Side-chain recognition between a minibinder and a bacterial peroxiredoxin

The target, a bacterial thioredoxin-dependent peroxiredoxin: MKVGERAPDFTLTDQDKNEINLTKDLLSKGGDVVLTFYPFDFSPVCTTEMQCFTGDIAKFEQKGATVVGISCDSFFAHKAWADTLGLKTTLLADMHREVCKAYGFYFPPLNCAARGTVVIGPDGVVKWVNARELKDAVKNDELLAAIS

The starting binder, 89 residues with three helices: GYYFNEEDYEEAMKELKKLIKKAKNNDPEAQLEVILPLRMLDMLQEALYEAEEKGDGDGEIPEEEVKKIFEKSAKDAATLKKFFAKNLI

Modelled complex:
Amino acid sequence: MKVGERAPDFTLTDQDKNEINLTKDLLSKGGDVVLTFYPFDFSPVCTTEMQCFTGDIAKFEQKGATVVGISCDSFFAHKAWADTLGLKTTLLADMHREVCKAYGFYFPPLNCAARGTVVIGPDGVVKWVNARELKDAVKNDELLAAIS
Amino acid sequence: GYYFNEEDYEEAMKELKKLIKKAKNNDPEAQLEVILPLRMLDMLQEALYEAEEKGDGDGEIPEEEVKKIFEKSAKDAATLKKFFAKNLI
């Protein structure tokens, strides 16, 4: 995934069983959309990342941005994880691995999403890309600086 | 039972939620105690969804498909255990 490319469209199920489409449900809000891919619900680095997104939710909202987590876990796993930790971000279930593959964030050795974050403008064009090693949580201050 | 249905899935999820409450973050063994059964339950949930989509309406996974899922889950578990022994995720 590169800056300036059109973000691949998708429809995935969130932790509350809502079907969420990137264009119709997220980009239509008129702000930036942050997609953050991660390997597994309940793993330590993923937990740290998602707790930080929850802690910073007001900062993203002040910029008009929507933060969405994506993994290959089911919507049941997402719901259990979100309830246990009080997570406030939308979590999308890419159970068929199609979305993480389309974004270049598929990790074949574990058949899961790799760790990576993209910022998509309301026009559907990628503005920022951050691919990271599995051990490295995103730095929210860098991410917030990338949002207009 | 011999077949796997939505009630079996819900009961397994209740037991898993107890483990989730006890698991400590940042401990690789605690992670695997939760992640491995979740991945197996995800495979079972997908199979339940496919059974429902076929229109027979039972919401039951045939024994042969359950066996294939358990075999896939065992291979998946071996791969994840090896990887988690060397990596923080």
């Amino acid at each position: 995934m590169k800056v300036g490319e059109r973000a691949p469209d998708f429809t995935l199920t969130d932790q509350d069983k809502n079907e969420i489409n990137l264009t119709k449900d997220l980009l239509s809000k008129g702000g930036d959309v942050v997609l953050t891919f991660y390997p597994f619900d309940f793993s330590p680095v993923c937990t740290t990342e998602m707790q930080c997104f929850t802690g910073d939710i007001a900062k993203f909202e002040q910029k008009g941005a929507t933060v969405v987590g994506i993994s290959c876990d089911s919507f049941f796993a997402h719901k259990a994880w979100a309830d246990t930790l009080g997570l406030k971000t939308t979590l999308l279930a890419d159970m068929h691995r199609e979305v993480c593959k389309a974004y270049g964030f598929y990790f074949p050795p574990l058949n899961c999403a790799a760790r990576g974050t993209v910022v998509i403008g309301p026009d559907g064009v990628v503005k920022w890309v951050n691919a990271r090693e599995l051990k490295d949580a995103v730095k929210n201050d860098e991410l917030l600086a990338a949002i207009s | 039972g011999y077949y796997f249905n939505e009630e079996d899935y819900e009961e397994a999820m209740k037991e898993l939620k107890k483990l989730i409450k006890k698991a400590k973050n940042n401990d690789p063994e605690a992670q695997l105690e939760v992640i491995l059964p979740l991945r197996m339950l995800d495979m079972l949930q997908e199979a339940l969804y496919e059974a429902e989509e076929k229109g027979d309406g039972d919401g039951e996974i045939p024994e042969e498909e359950v066996k294939k899922i358990f075999e896939k889950s065992a291979k998946d578990a071996a791969t994840l255990k090896k990887f988690f022994a060397k990596n923080l995720i």

The site on the target included a loop bearing F40, F42 and S43, followed by a helix beginning at P44. Nearby lay a stretch from D73 to T84, the M95 and H96 pair, and a nonpolar patch formed by F107, L110 and L134. The binder laid its second helix across this surface, with further contacts from the other helices and the C-terminal tail. All structures and binding outcomes described here were computed by prediction, not measured. Each mutant was built on the best binder so far, called the template.

E46L on the binder raised predicted binding over the starting design. The glutamate, in the second helix, had formed a hydrogen bond to the target's H96, and the leucine lay against the same residue instead. A histidine ring offers a surface for nonpolar contact, which may have been worth more than a hydrogen bond made in competition with water. This mutant became the template.

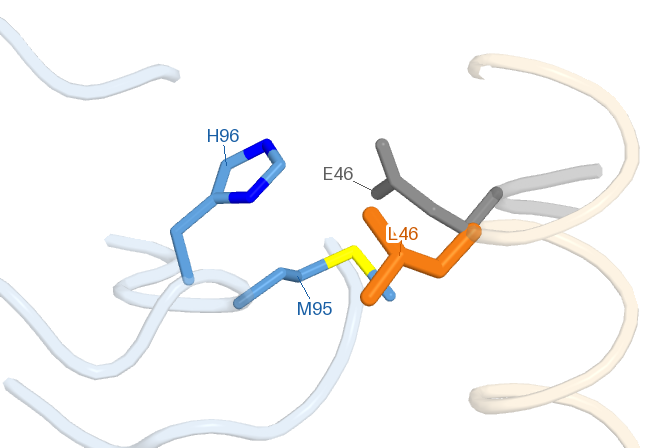
E46L beside the target's M95 and H96, with the old side chain in gray, the new one in orange and target residues in blue. These views use one predicted model apiece and draw its polar contacts as dashes; the text follows the consensus of the predictions, so the two can differ.

Predicted binding after T79L was essentially unchanged. Threonine and leucine at this third-helix position both touched the target's L110, so the larger side chain found no new partner. The binder's I89 also lost a backbone hydrogen bond to the target's S43. The template was kept.

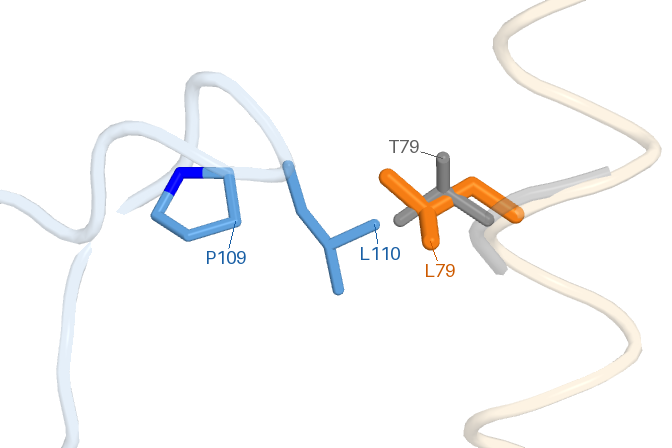
T79L with the target's P109 and L110.

Of the template and the L38F mutant, the better predicted binder was the mutant. Both side chains reached from the second helix to the target's F42 and A77, but the broad aromatic ring probably filled that nonpolar space more completely. Elsewhere, the binder's R39 gained a hydrogen bond to the backbone of the target's N111. L38F was carried forward.

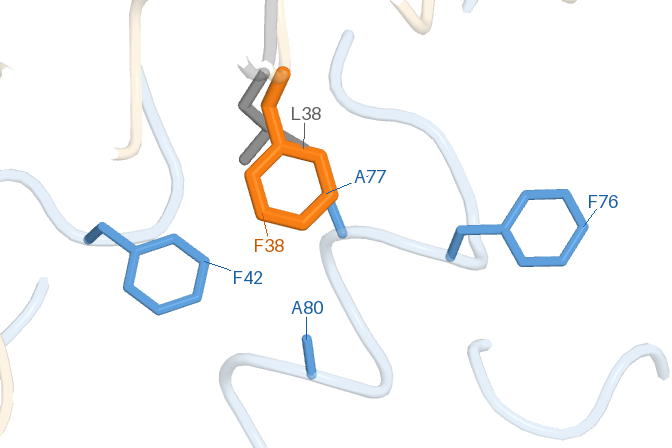
L38F among the target's F42, F76, A77 and A80.

The double mutant F38I and D42S was predicted to engage the target far less strongly than the template did. Isoleucine still met the target's F42 and A77, though with less surface to offer. One helical turn away, the aspartate had hydrogen-bonded to both the side chain and backbone of the target's S74, and serine kept only the backbone bond. Removing the negative charge near the target's D73 evidently did not compensate. Either mutation could have caused the decline, and both were dropped.

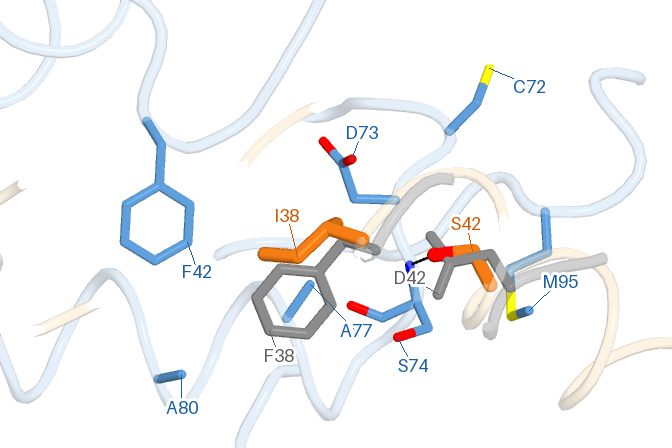
D42S and F38I with the target's F42, D73, S74, A77 and M95.

With I35V and Y49L together, predicted affinity improved over the template. Both lay in the second helix. Valine kept the isoleucine's contacts with the target's F40 and S43 but lost the one with F42. Tyrosine had only grazed the target's F75 and M95, whereas leucine settled against H96, displacing the binder's L46 from that role. The binder's E53 also gained a hydrogen bond to that histidine. The smaller side chains may have let the helix seat better, although their contributions could not be separated. Both entered the template.

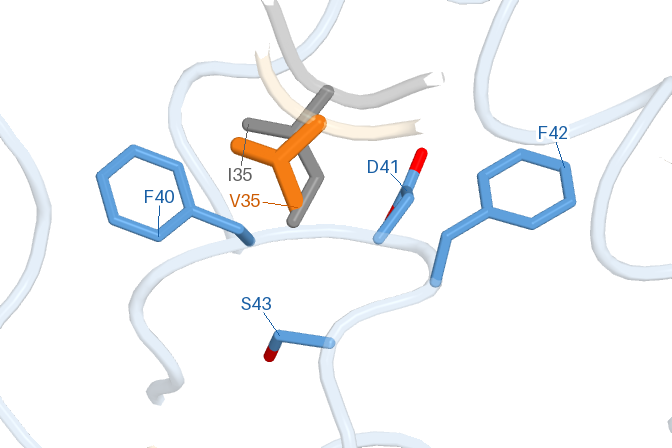
I35V against the target's F40, D41, F42 and S43.

K17Y on the binder lowered predicted binding. The lysine, in the first helix, had no lasting contact with the target, while the tyrosine reached the target's A80. Meanwhile the binder's R39 lost its bond to the target's N111, and other contacts shifted. The new contact may have come at the expense of the fit elsewhere, and lysine was retained.

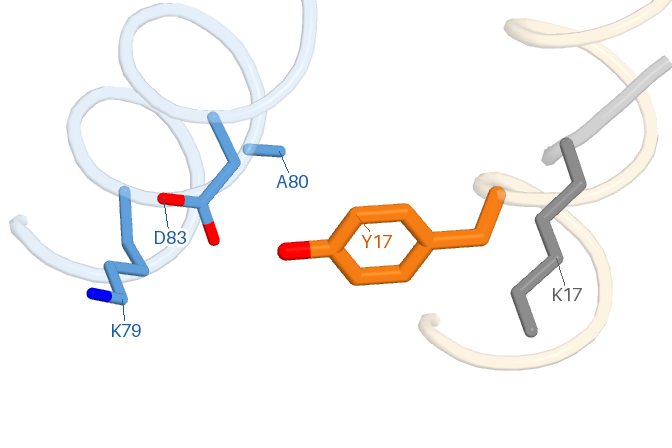
K17Y near the target's K79, A80 and D83.

Predicted binding after I20E and E53A was greatly reduced. The isoleucine, in the first helix, had rested on the target's F42 and T84. Glutamate brought a charge against F42 and A80, nonpolar neighbors that could do little to replace its lost water. Alanine at position 53 gave up the hydrogen bond to the target's H96. Both were plausible costs, and neither mutation was kept.

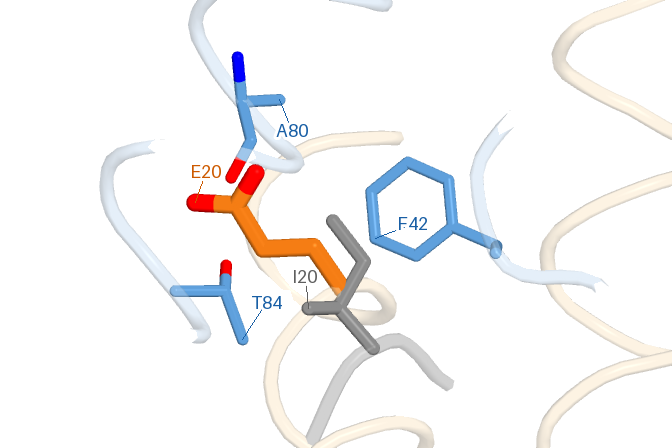
I20E with the target's F42, A80 and T84.

Between the template and the V34I mutant, the prediction favored the template by a wide margin. Either side chain touched the target's F42 from the second helix, but with isoleucine the binder's P28 and L32 lost contact with the target's P44, and its K24 with the target's T84. This suggested a tight space in which a single added carbon pushed neighboring parts of the binder away. Valine stayed.

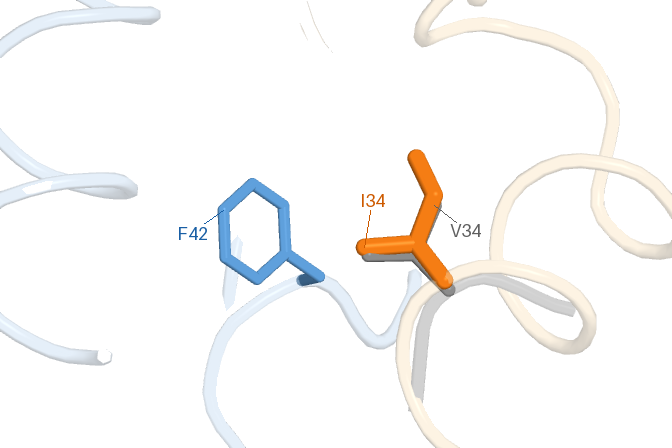
V34I beside the target's F42.

The I89Y mutant was predicted to engage the target less strongly than the template did. The C-terminal isoleucine had nestled against the target's F40 and L134, while its backbone hydrogen-bonded to the target's S43, V45, C46 and R115. Tyrosine lost all of these and touched only the target's P44. The ring apparently did not fit the same recess and drew the main chain out of position, showing how a side chain can govern bonds it does not itself make. The mutation was discarded.

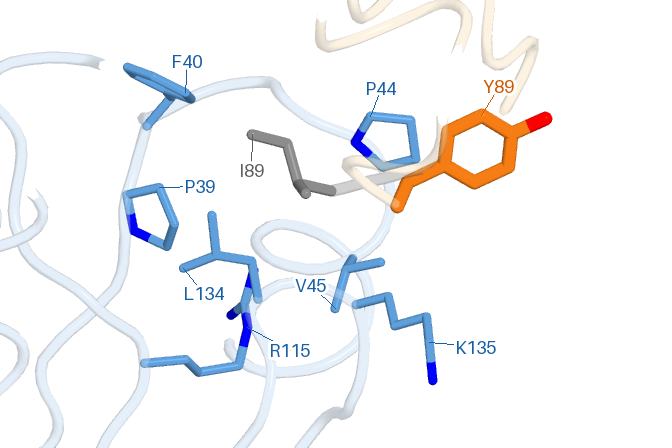
I89Y with the target's F40, P44, V45, R115, L134 and K135.

With Q31Y, predicted affinity fell far below that of the template. The glutamine, early in the second helix, had lain against the target's S43 and P44, and tyrosine added F42 to these. Yet the binder's K24, P28 and L32 lost the same contacts as in the V34I mutant, again suggesting that extra bulk wedged this end of the interface open. The template was unchanged.

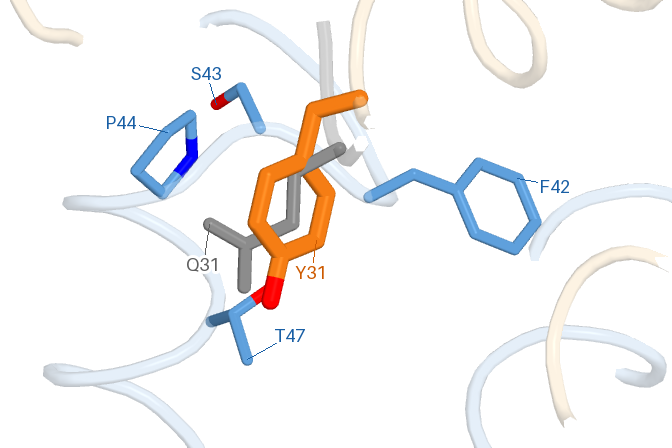
Q31Y with the target's F42, S43, P44 and T47.

L88I on the binder left predicted binding about level. Leucine in the tail had touched the target's P44 and V45. Isoleucine kept only P44, while the binder's neighboring I89 picked up the target's P39. These small changes may have offset each other, and leucine remained.

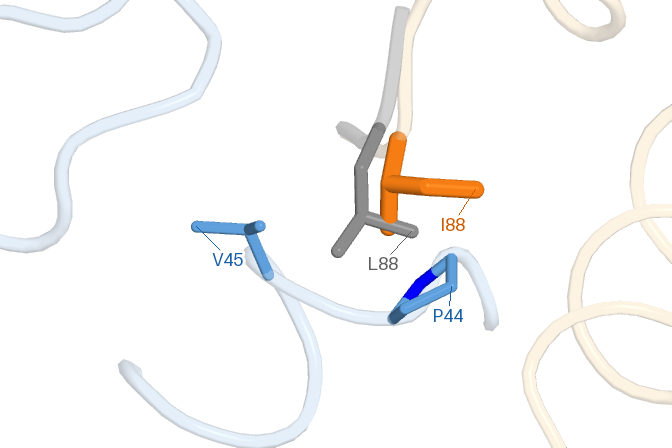
L88I near the target's P44 and V45.

Predicted binding after Q45Y, E53R and L80I was improved. Glutamine at position 45 had touched the target's F76 and M95, and the tyrosine ring extended this to S74 and F75, a largely nonpolar surface suited to an aromatic group. Farther along the second helix, arginine exchanged the glutamate's hydrogen bond to the target's H96 for packing against it, and formed a salt bridge with the target's E98. In the third helix, isoleucine kept the leucine's contact with the target's F40 but not with L110. No mutation could be credited alone, and all three joined the template.

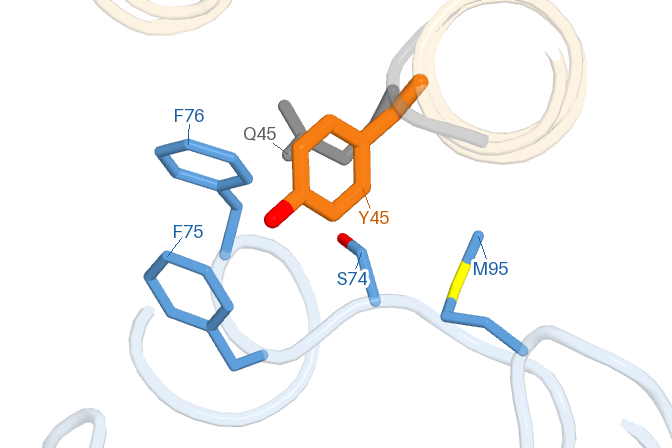
Q45Y against the target's S74, F75, F76 and M95.

Of the template and a mutant carrying Y9L, F38M and Y45F, the template was by far the better predicted binder. In the first helix, leucine still touched the target's F76 but could not make the tyrosine's hydrogen bond to the target's S74. Methionine at position 38 kept the target's A77 while losing F42 and A80. Phenylalanine at position 45 preserved the tyrosine's partners. The lost contacts pointed toward positions 9 and 38 without distinguishing between them, and the set was rejected.

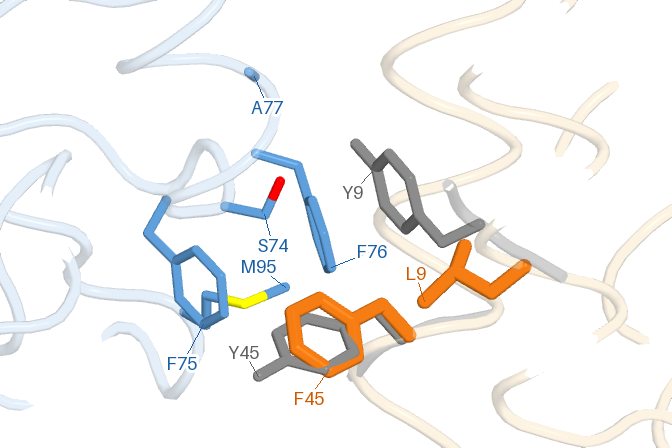
Y45F and Y9L with the target's S74, F75, F76, A77 and M95.

The K17Y mutant of the current template was predicted to engage the target less strongly than that template did. Where lysine had no steady partner, tyrosine touched the target's A80 and now also hydrogen-bonded to its D83. Nothing was lost elsewhere, so the contacts did not explain the decline, and the shifts seen with the earlier K17Y mutant could not be a general explanation. Lysine was again retained.

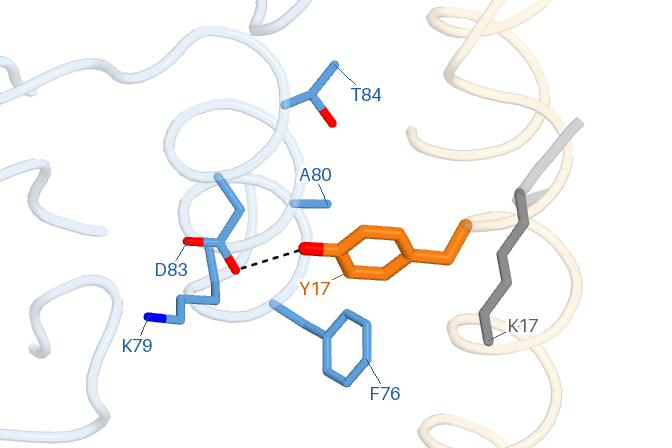
K17Y with the target's F76, K79, A80, D83 and T84.

With F83Y, predicted affinity stayed near that of the template. The ring, in the third helix, remained against the target's F107, L110 and L134, though it left P109. The added hydroxyl found no hydrogen-bond partner on this nonpolar patch and seemed merely tolerated. Phenylalanine was kept.

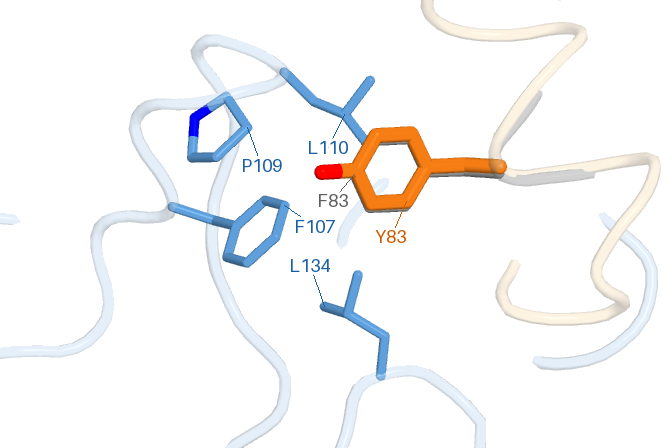
F83Y among the target's F107, P109, L110 and L134.

Y9A and K17Y on the binder sent predicted binding sharply down. Tyrosine at position 17 again met the target's A80 and D83. Alanine at position 9 still touched the target's F76 but lost the hydrogen bond to S74, and the binder's Y45 also left that serine. Since K17Y alone had been less damaging in the same template, the ring or hydroxyl of the binder's Y9 probably contributed to the interface. Neither mutation was adopted.

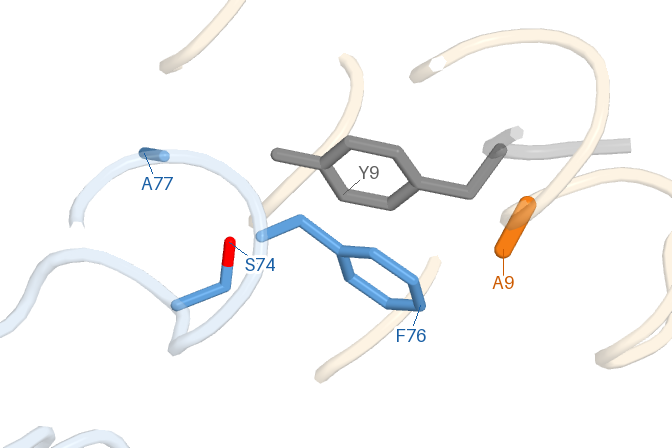
Y9A with the target's S74, F76 and A77.

Predicted binding after K24R, N26H and L88F was about the same. At the end of the first helix, arginine added the target's L85 to the lysine's contact with T84. In the following loop, asparagine had only brushed the target's T47 and Q51, whereas histidine lay against the former and hydrogen-bonded to the latter. Phenylalanine in the tail, like leucine in this template, touched the target's K135 and shared a backbone hydrogen bond with it. The binder's F38, however, lost the target's A80. The added contacts brought no net gain, and the template stood.

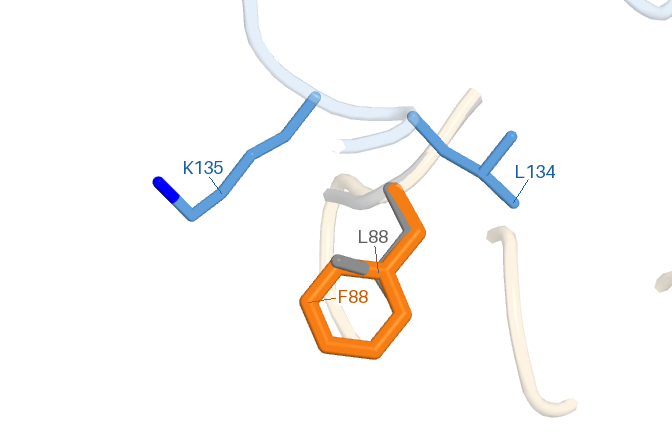
L88F beside the target's L134 and K135.

The best design was therefore the template carrying I35V, L38F, Q45Y, E46L, Y49L, E53R and L80I. It was predicted to bind far better than the starting design, with a confidently modelled interface.

Its sequence: GYYFNEEDYEEAMKELKKLIKKAKNNDPEAQLEVVLPFRMLDMLYLALLEAERKGDGDGEIPEEEVKKIFEKSAKDAATIKKFFAKNLI

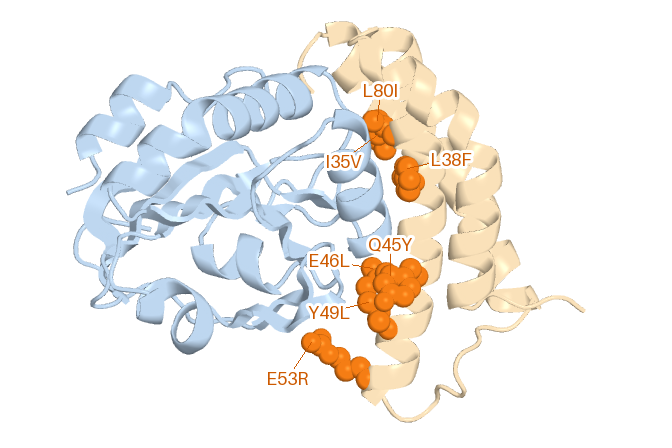
The whole final complex, with the target in pale blue, the binder in pale orange and side chains that differ from the start as orange spheres.

For this target, the predictions favored a second helix that matched nonpolar surfaces closely. The binder's position 38 did best with phenylalanine against the target's F42, A77 and A80, and position 46 with leucine beside the target's H96. The binder's V35 on the target's F40 loop, Y45 on F75 and F76, L49 near M95 and R53 paired with E98 were also favored, but only as members of combinations. The binder's Y9, which hydrogen-bonded to the target's S74, appeared worth preserving, as did D42 and the nonpolar I20 on less direct evidence. At the C-terminus, isoleucine suited the space by the target's F40 and allowed backbone bonds to S43 and V45.

The predictions disfavored added bulk at binder positions 31 and 34, beside the target's F42, and tyrosine at positions 17 and 89. A charge at position 20 was also suspect. Positions 79, 83 and 88 tolerated the nonpolar or aromatic replacements tried, without benefit. Overall, the predictions favored side chains that fitted the available space, and a new contact alone was a poor guide to a better design.